A binder at this site on the membrane-bound lysozyme inhibitor of c-type lysozyme from Hyphomicrobiales faces a chemically mixed surface. Leucine, valine and proline side chains lie among arginines, an aspartate and small hydroxyl groups, many of them on loops. The problem is to cover the nonpolar parts without stranding the polar ones away from water or a partner.

Target sequence: MSFRLLSRLSTAVSLLLLPAIAEAKLARCFTTSDGYYDCDFRATDKDGSFEISAKRKPRYILVMEEPGLASAFVNLGTDRNVSLPGKFKRNKQDLACWFNDESRTRICAW

Starting nanobody sequence: DVQLVESGGGLVQPGGSLRLSCAASESISSIDALAWYRQGPGEQRELVAVILGGGKTDYADSVKGRFTISRDNAKNMVYLLMSNLRPEDTAVYYCNRLGAAPWGQGTQVTVSS

Predicted starting complex, target first:
């Protein structure tokens, strides 16, 4: 009786802890330019900064400067981000929404 | 979806000027960003100029001071005024709002002595 030992190959790949890629969540977005649409939401830091993106929509990046106040950028399909003018303030009645008084732009992600 | 059609390209000598036009199929007044891109021979498409809904503009460093983007919401038009053209400005120029397909056919600008 010969026991065949299953020799495990030195390529133990199945449990490698890869560094976590920033996770996208399915969300419902609103922007002044595009109205309501389904989007991917990705948190970019622990301070509440985030990105929203969708097929055939610009990618928006909000970077927290302080609680309830953000700078924003738009990516238009290149490696360059374009700074949006003014600041986005969080709406106190709907915390998913941010409003820019200078451009009259709203960005929401629920 | 808004369709955007480019025109106004041509052959021009170094130091010359051209104005490109972009006609939109429907209202552009609520669109947050409209942009010109270009793609030179064997190169990736690059962002050249942006006009934002509030009227602010931004440019690639290579064209800043020579190119001017503008929009006419009443006519649903976006323009690119190009001055002091250089051979390296030779490209197909595209107007887009999304930075993604579908792209228009573009308009060829050729700067050559």
């Amino acid at each position: 009786m010969s026991f065949r030992l299953l020799s495990r190959l030195s390529t133990a790949v199945s449990l490698l802890l890869l560094p976590a890629i920033a996770e996208a969540k399915l969300a419902r977005c609103f922007t002044t330019s595009d109205g309501y649409y389904d989007c991917d939401f990705r948190a970019t830091d622990k301070d509440g900064s985030f990105e929203i993106s969708a097929k055939r929509k610009p990618r928006y990046i909000l970077v927290m400067e302080e609680p309830g106040l953000a700078s924003a950028f738009v990516n238009l399909g290149t490696d360059r981000n374009v700074s949006l003018p003014g600041k986005f303030k969080r709406n106190k009645q709907d915390l998913a929404c941010w409003f820019n008084d200078e451009s009259r732009t709203r960005i929401c992600a629920w | 979806d808004v369709q955007l059609v480019e025109s106004g390209g041509g052959l021009v000598q170094p130091g010359g000027s051209l104005r490109l036009s972009c006609a939109a199929s429907e209202s552009i007044s609520s669109i947050d960003a409209l942009a010109w891109y270009r793609q030179g021979p064997g190169e990736q498409r690059e962002l050249v100029a942006v006009i934002l809904g509030g009227g602010k503009t931004d440019y690639a460093d290579s064209v800043k001071g020579r190119f001017t983007i503008s929009r006419d919401n009443a006519k649903n038009m976006v323009y690119l005024l190009m001055s002091n053209l250089r051979p390296e400005d030779t490209a197909v120029y595209y107007c887009n709002r999304l930075g993604a397909a579908p792209w228009g056919q573009g308009t060829q600008v050729t700067v050559s002595s």

All structures are models, and computation, not experiment, decides whether a mutation strengthens binding, weakens it or leaves it alone. Residues are numbered sequentially along each chain, not by an antibody scheme. Each step mutates the template, the best nanobody so far.

## Step 1: G99N

The binder's G99, in CDR3, only grazes target L76 and G77. Replacing it with asparagine gives a variant that underperforms in silico. No reliable pose emerges, so any reason is tentative, but the loop may need glycine's small size or backbone freedom.

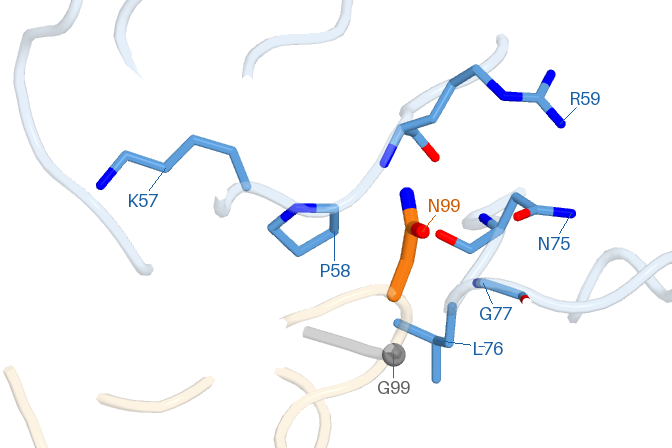
G99N overlaid on the template's pose near target L76 and G77, with the old side chain gray, the new one orange and target residues blue. Throughout, dashed lines are the polar contacts of just the one model drawn; some don't hold up in repeat predictions, and the text doesn't count them.

## Step 2: D32Q/L52W

In CDR1, D32 lies against target S33 and hydrogen-bonds to it and to target Y60. In CDR2, L52 rests on target L84 and P85. The double mutant underperforms badly in silico and cannot be placed with confidence. Tryptophan may be too bulky, or the aspartate's bonds may be missed.

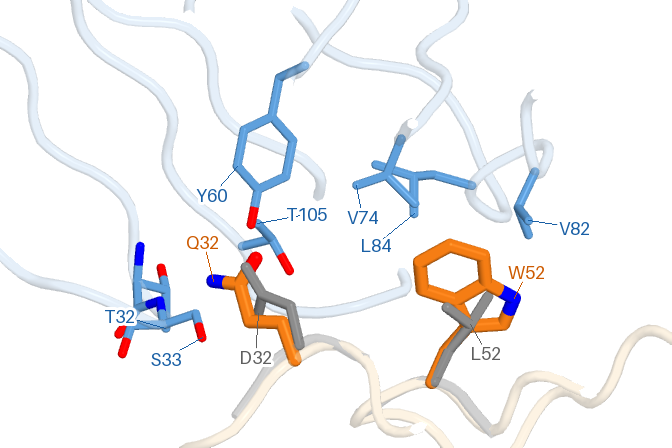
D32Q/L52W overlaid on the template's pose, with target S33, Y60 and L84.

## Step 3: V50D/R97N

The binder's V50 covers target L76 and V82, while its R97 forms a salt bridge with target D34. In silico, this pair underperforms by a wide margin, leaving no dependable pose. Putting a charge against nonpolar side chains and removing an ion pair could each be costly.

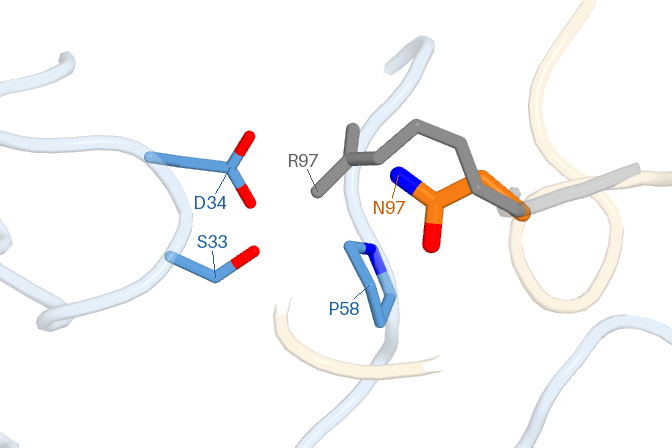
R97N overlaid on the template's pose beside target S33, D34 and P58.

## Step 4: A33I/K56Y

A33 in CDR1 touches target L76, and K56 in CDR2 touches target P85. The variant outperforms the template in silico and takes its place. The binder's I33 reaches target V74 as well as L76, and its Y56 keeps the proline contact, although its D32 loses the bond to target Y60. Fuller nonpolar coverage is a plausible reason, with the credit shared between the mutations.

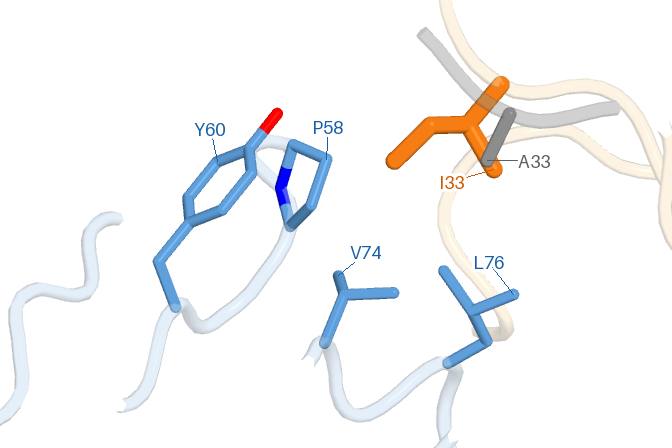
A33I among target P58, Y60, V74 and L76.

## Step 5: L98S

The binder's L98, in CDR3, leans on target R56. With serine here, the design strongly outperforms the template in silico, and the mutation is carried forward. The new S98 sits against target K57 and P58, while the binder's V50 slips off target V82. A polar residue probably suits these charged surroundings better than leucine, though no new hydrogen bond accounts for the gain.

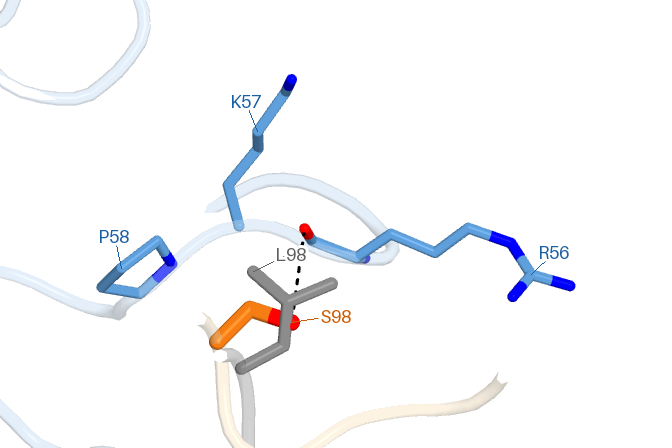
L98S beside target R56, K57 and P58.

## Step 6: Y56Q

In the current template, the binder's Y56 rests on target P85 and hydrogen-bonds to the backbone of target S83. Glutamine underperforms in silico, so tyrosine stays. The proline contact survives but the hydrogen bond does not, and a flexible amide probably covers proline less well than an aromatic ring.

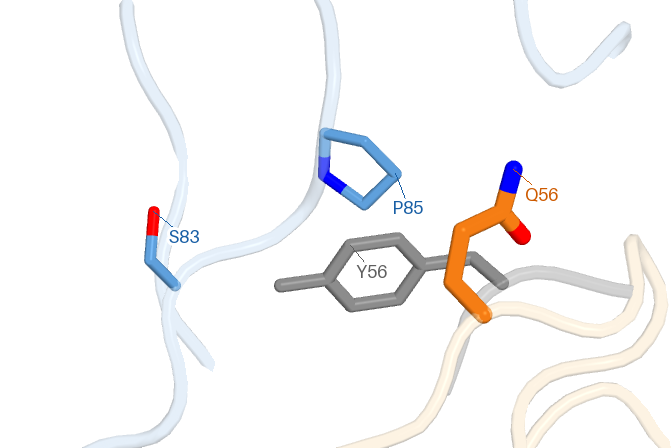
Y56Q with target S83 and P85.

## Step 7: L52F/S98Y

The binder's L52 now contacts target P85, and its S98 contacts target K57 and P58. Making both aromatic leaves the design about level in silico, and the template is retained. F52 meets target L84, while Y98 hydrogen-bonds to target D34 and spans the target's R56 to P58. The binder's V50 regains target V82, but its I33 loses target Y60 and V74. Gains and losses may cancel.

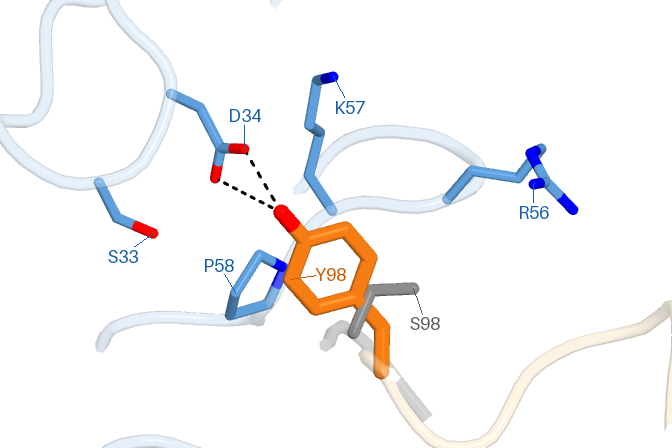
S98Y with target D34, R56, K57 and P58.

## Step 8: G99N

This mutation returns on the newer template, where the binder's G99 still only brushes target L76 and G77. Again it underperforms in silico. This time there is a pose: asparagine presses on both residues, and the neighboring binder residue S98 loses target K57. A side chain here may nudge CDR3 out of its preferred position.

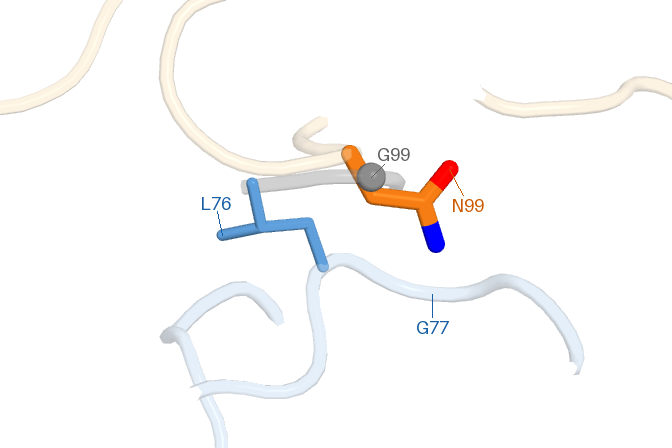
G99N against target L76 and G77.

## Step 9: I31D/S98Q

I31 in CDR1 makes scant contact with target S33, and the binder's S98 lies on target K57 and P58. Together the mutations outperform the template in silico, and both are kept. D31 settles against target T32 and S33, while Q98 hydrogen-bonds to target S33 and D34 and still touches P58.

The binder's A100 also gains target R56, though its D32 loosens from target S33 and its I33 from target Y60 and V74. Better polar matching around the target's serine and aspartate likely outweighs these losses, but neither mutation is tested alone.

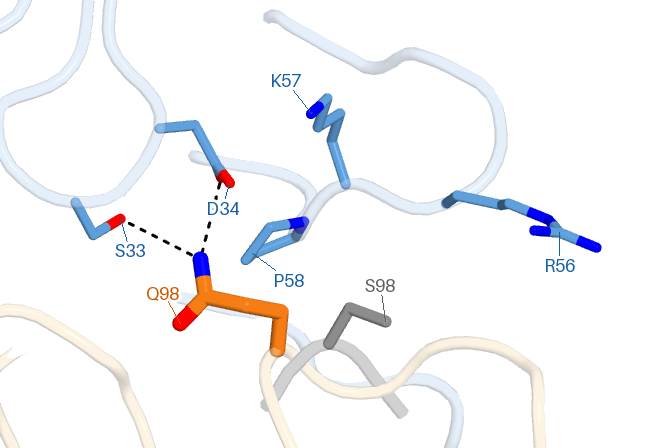
S98Q with target S33, D34 and P58.

## Step 10: L52N/Y59I

The binder's L52 lies against target L84, and its Y59 is at the fringe of target R80. This combination underperforms severely in silico, with no trustworthy pose. Asparagine would be a poor partner for the target's leucine, although losing the tyrosine could also disturb the nanobody's own structure.

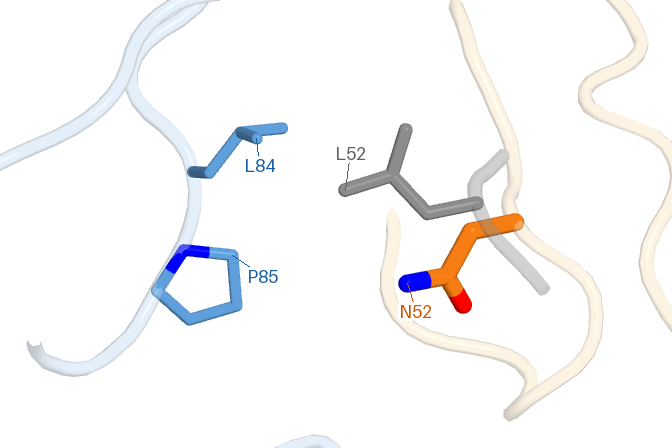
L52N overlaid on the template's pose near target L84 and P85.

## Step 11: D58I/G99V

D58 in CDR2 forms a salt bridge with target R80 and touches target V82, while the binder's G99 skims target L76. The result is a design that greatly underperforms in silico. I58 keeps the valine contact and V99 meets target L76, but the salt bridge is gone and binder framework residue L47 leaves target T78 and R80. The bond from binder Q98 to target S33 shifts to that residue's backbone. Added nonpolar bulk seems a poor trade for the ion pair and the glycine.

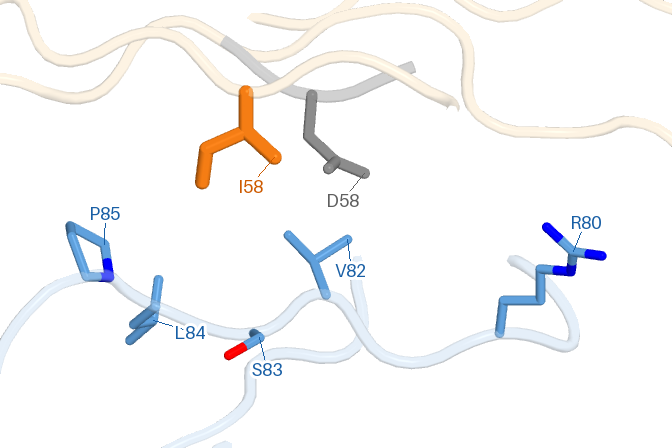
D58I with target R80 and V82.

## Step 12: I33A/Q98L

Both positions revert to their starting residues. In the template, binder I33 covers target L76, and binder Q98 bonds to target S33 and D34 and touches P58. The reversion underperforms heavily in silico and yields no credible pose. Alanine offers less surface and leucine's side chain cannot hydrogen-bond, so both may contribute.

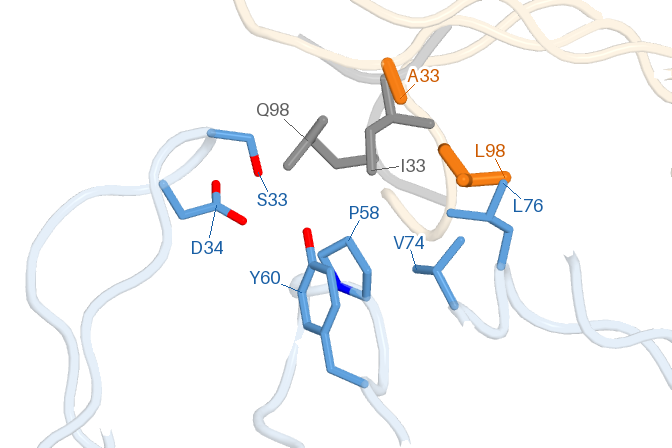
I33A/Q98L overlaid on the template's pose, with target S33, D34, P58 and L76.

## Step 13: D31F/D58S

The binder's D31 sits on target T32 and S33, and its D58 pairs with target R80 and touches V82. Removing both acids makes the design underperform in silico. F31 contacts target T32 and T105 and bonds through its backbone to S33, while binder Y56 gains a bond to target E102. However, S58 offers target R80 only a neutral hydrogen bond, binder L47 loses target T78, and binder Q98 loses its bond to target S33. The weaker pairing with arginine may be part of the cost.

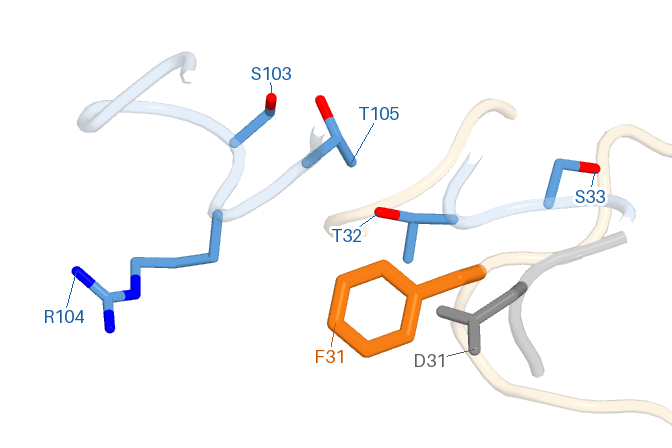
D31F with target T32, S33 and T105.

## Step 14: I33V/Y56H

The binder's I33 and Y56 rest on target L76 and P85, respectively. These smaller replacements underperform in silico. Each keeps its partner, so the contacts do not explain the drop, though less complete coverage is possible.

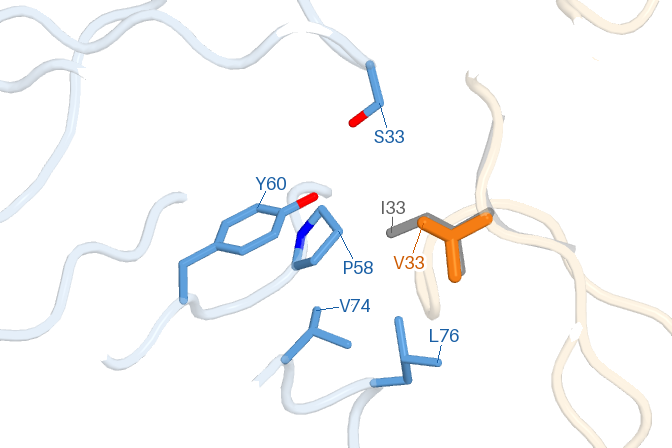
I33V near target V74 and L76.

## Step 15: I33V/G99Q

Both binder positions border target L76, I33 closely and G99 faintly. In silico the variant underperforms by a long way. V33 and Q99 both touch that leucine, and Q99 bonds to the backbone of target G77. Yet binder Q98 loses its bonds to target S33 and D34, and binder A100 loses target R56. Displacement of CDR3 by the glutamine would fit the other glycine replacements, though the valine may add to the damage.

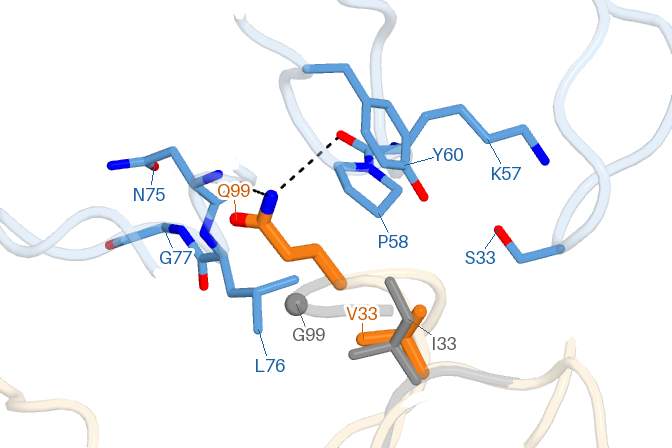
I33V/G99Q with target S33, L76 and G77.

## Step 16: A101E

A101 in CDR3 is only just in reach of target R56. Glutamate performs on a par with alanine in silico, and the template stands. A salt bridge to the arginine does form, but if it is exposed, competition from water could leave little net benefit.

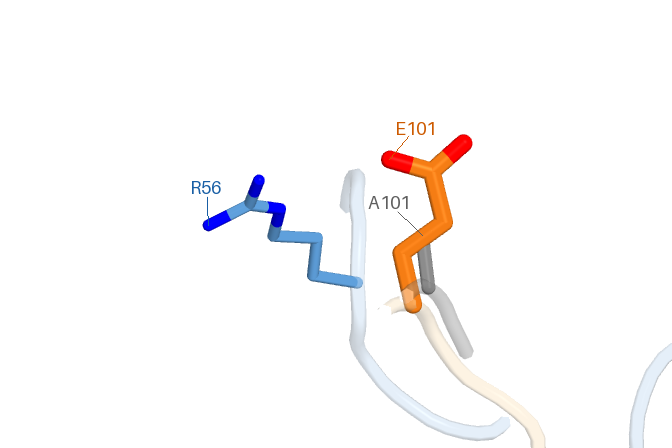
A101E beside target R56.

## Step 17: D32Q/A101E

The binder's D32 and A101 have only marginal contact with target S33 and R56, respectively. The pair makes no appreciable difference in silico and is not adopted. Q32 grazes target S33 and D34, binder I33 regains target V74, and E101 forms no salt bridge this time. Both mutated positions appear peripheral in this template.

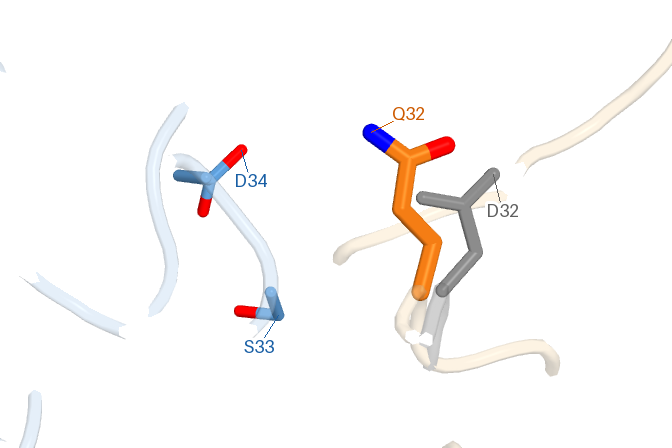
D32Q near target S33 and D34.

## Step 18: I33L/Y59F

The binder's I33 contacts target L76, while its Y59 hardly meets target R80. Conservative as they are, these mutations underperform in silico. F59 remains marginal, whereas L33 touches target V74 and L76 and makes a backbone bond to target S33. Binder D31 gains a salt bridge with target R104, and binder R97 a bond to the backbone of target S33. Against this, binder L47 loses target T78 and R80, and binder Q98 its bond to target S33. The nanobody seems to shift, giving up established contacts for less useful ones.

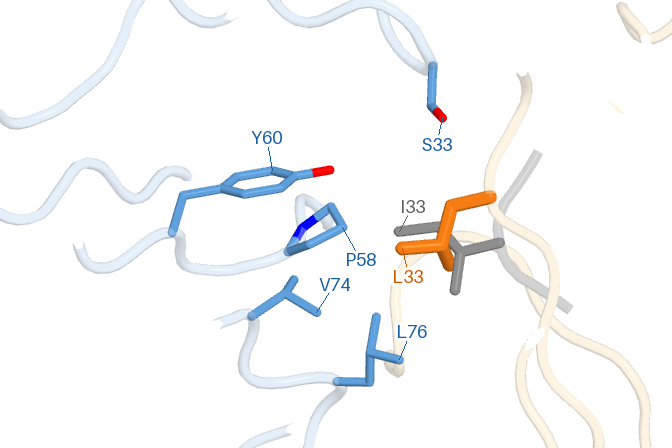
I33L with target S33, V74 and L76.

## Step 19: Q98V

The binder's Q98 hydrogen-bonds to target S33 and D34 and lies against P58. Valine alone is enough to make the design underperform sharply in silico, and no convincing pose remains. Serine, tyrosine and glutamine all carry a polar group that valine and leucine lack, which suggests that polarity matters more than size here.

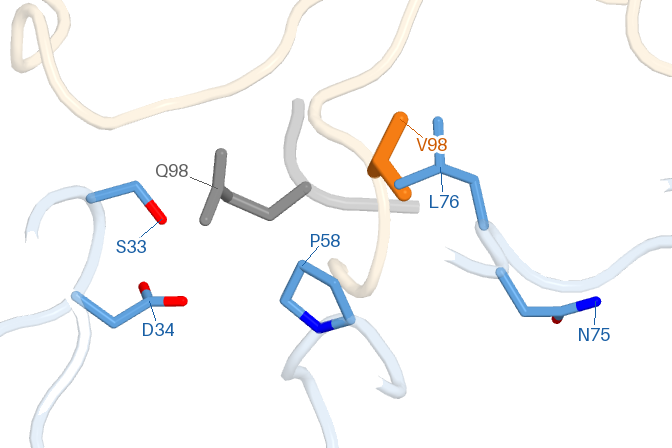
Q98V overlaid on the template's pose near target S33, D34 and P58.

## The resulting design

The best design is the template from step 9, carrying I31D/A33I/K56Y/L98Q relative to the start. It far outperforms the starting nanobody in silico, and its interface is modelled with confidence.

Final sequence: DVQLVESGGGLVQPGGSLRLSCAASESISSDDILAWYRQGPGEQRELVAVILGGGYTDYADSVKGRFTISRDNAKNMVYLLMSNLRPEDTAVYYCNRQGAAPWGQGTQVTVSS

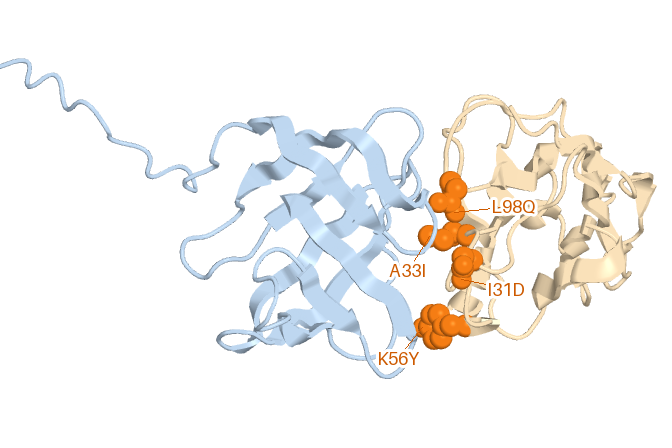
The final complex, with the target pale blue, the binder pale orange and side chains that differ from the start as orange spheres.

## What this target wants

The predictions favor nonpolar coverage of target L76, L84 and P85, supplied by the binder's I33 and V50, its L52 and its Y56, respectively. Tyrosine at binder position 56 beats glutamine directly, while support for the other three comes from paired mutations. The binder's framework also takes part: Y37 bonds to the backbone of target L76, L47 lies on target T78 and R80, and D1 pairs with target R56.

Around this patch, the models favor polar partners. The clearest case is binder position 98, where glutamine bonds to target S33 and D34. Aspartate at binder position 58, paired with target R80, also looks worth keeping, as does the binder's D31 beside target T32 and S33.

The predictions argue against aliphatic residues at binder position 98, against replacing the binder's G99 and, less directly, against polar residues at its positions 50 and 52. Extra contacts at the edge, such as a salt bridge from binder position 101, bring no computed gain, and several variants that add contacts while loosening binder Q98 or L47 fare worse.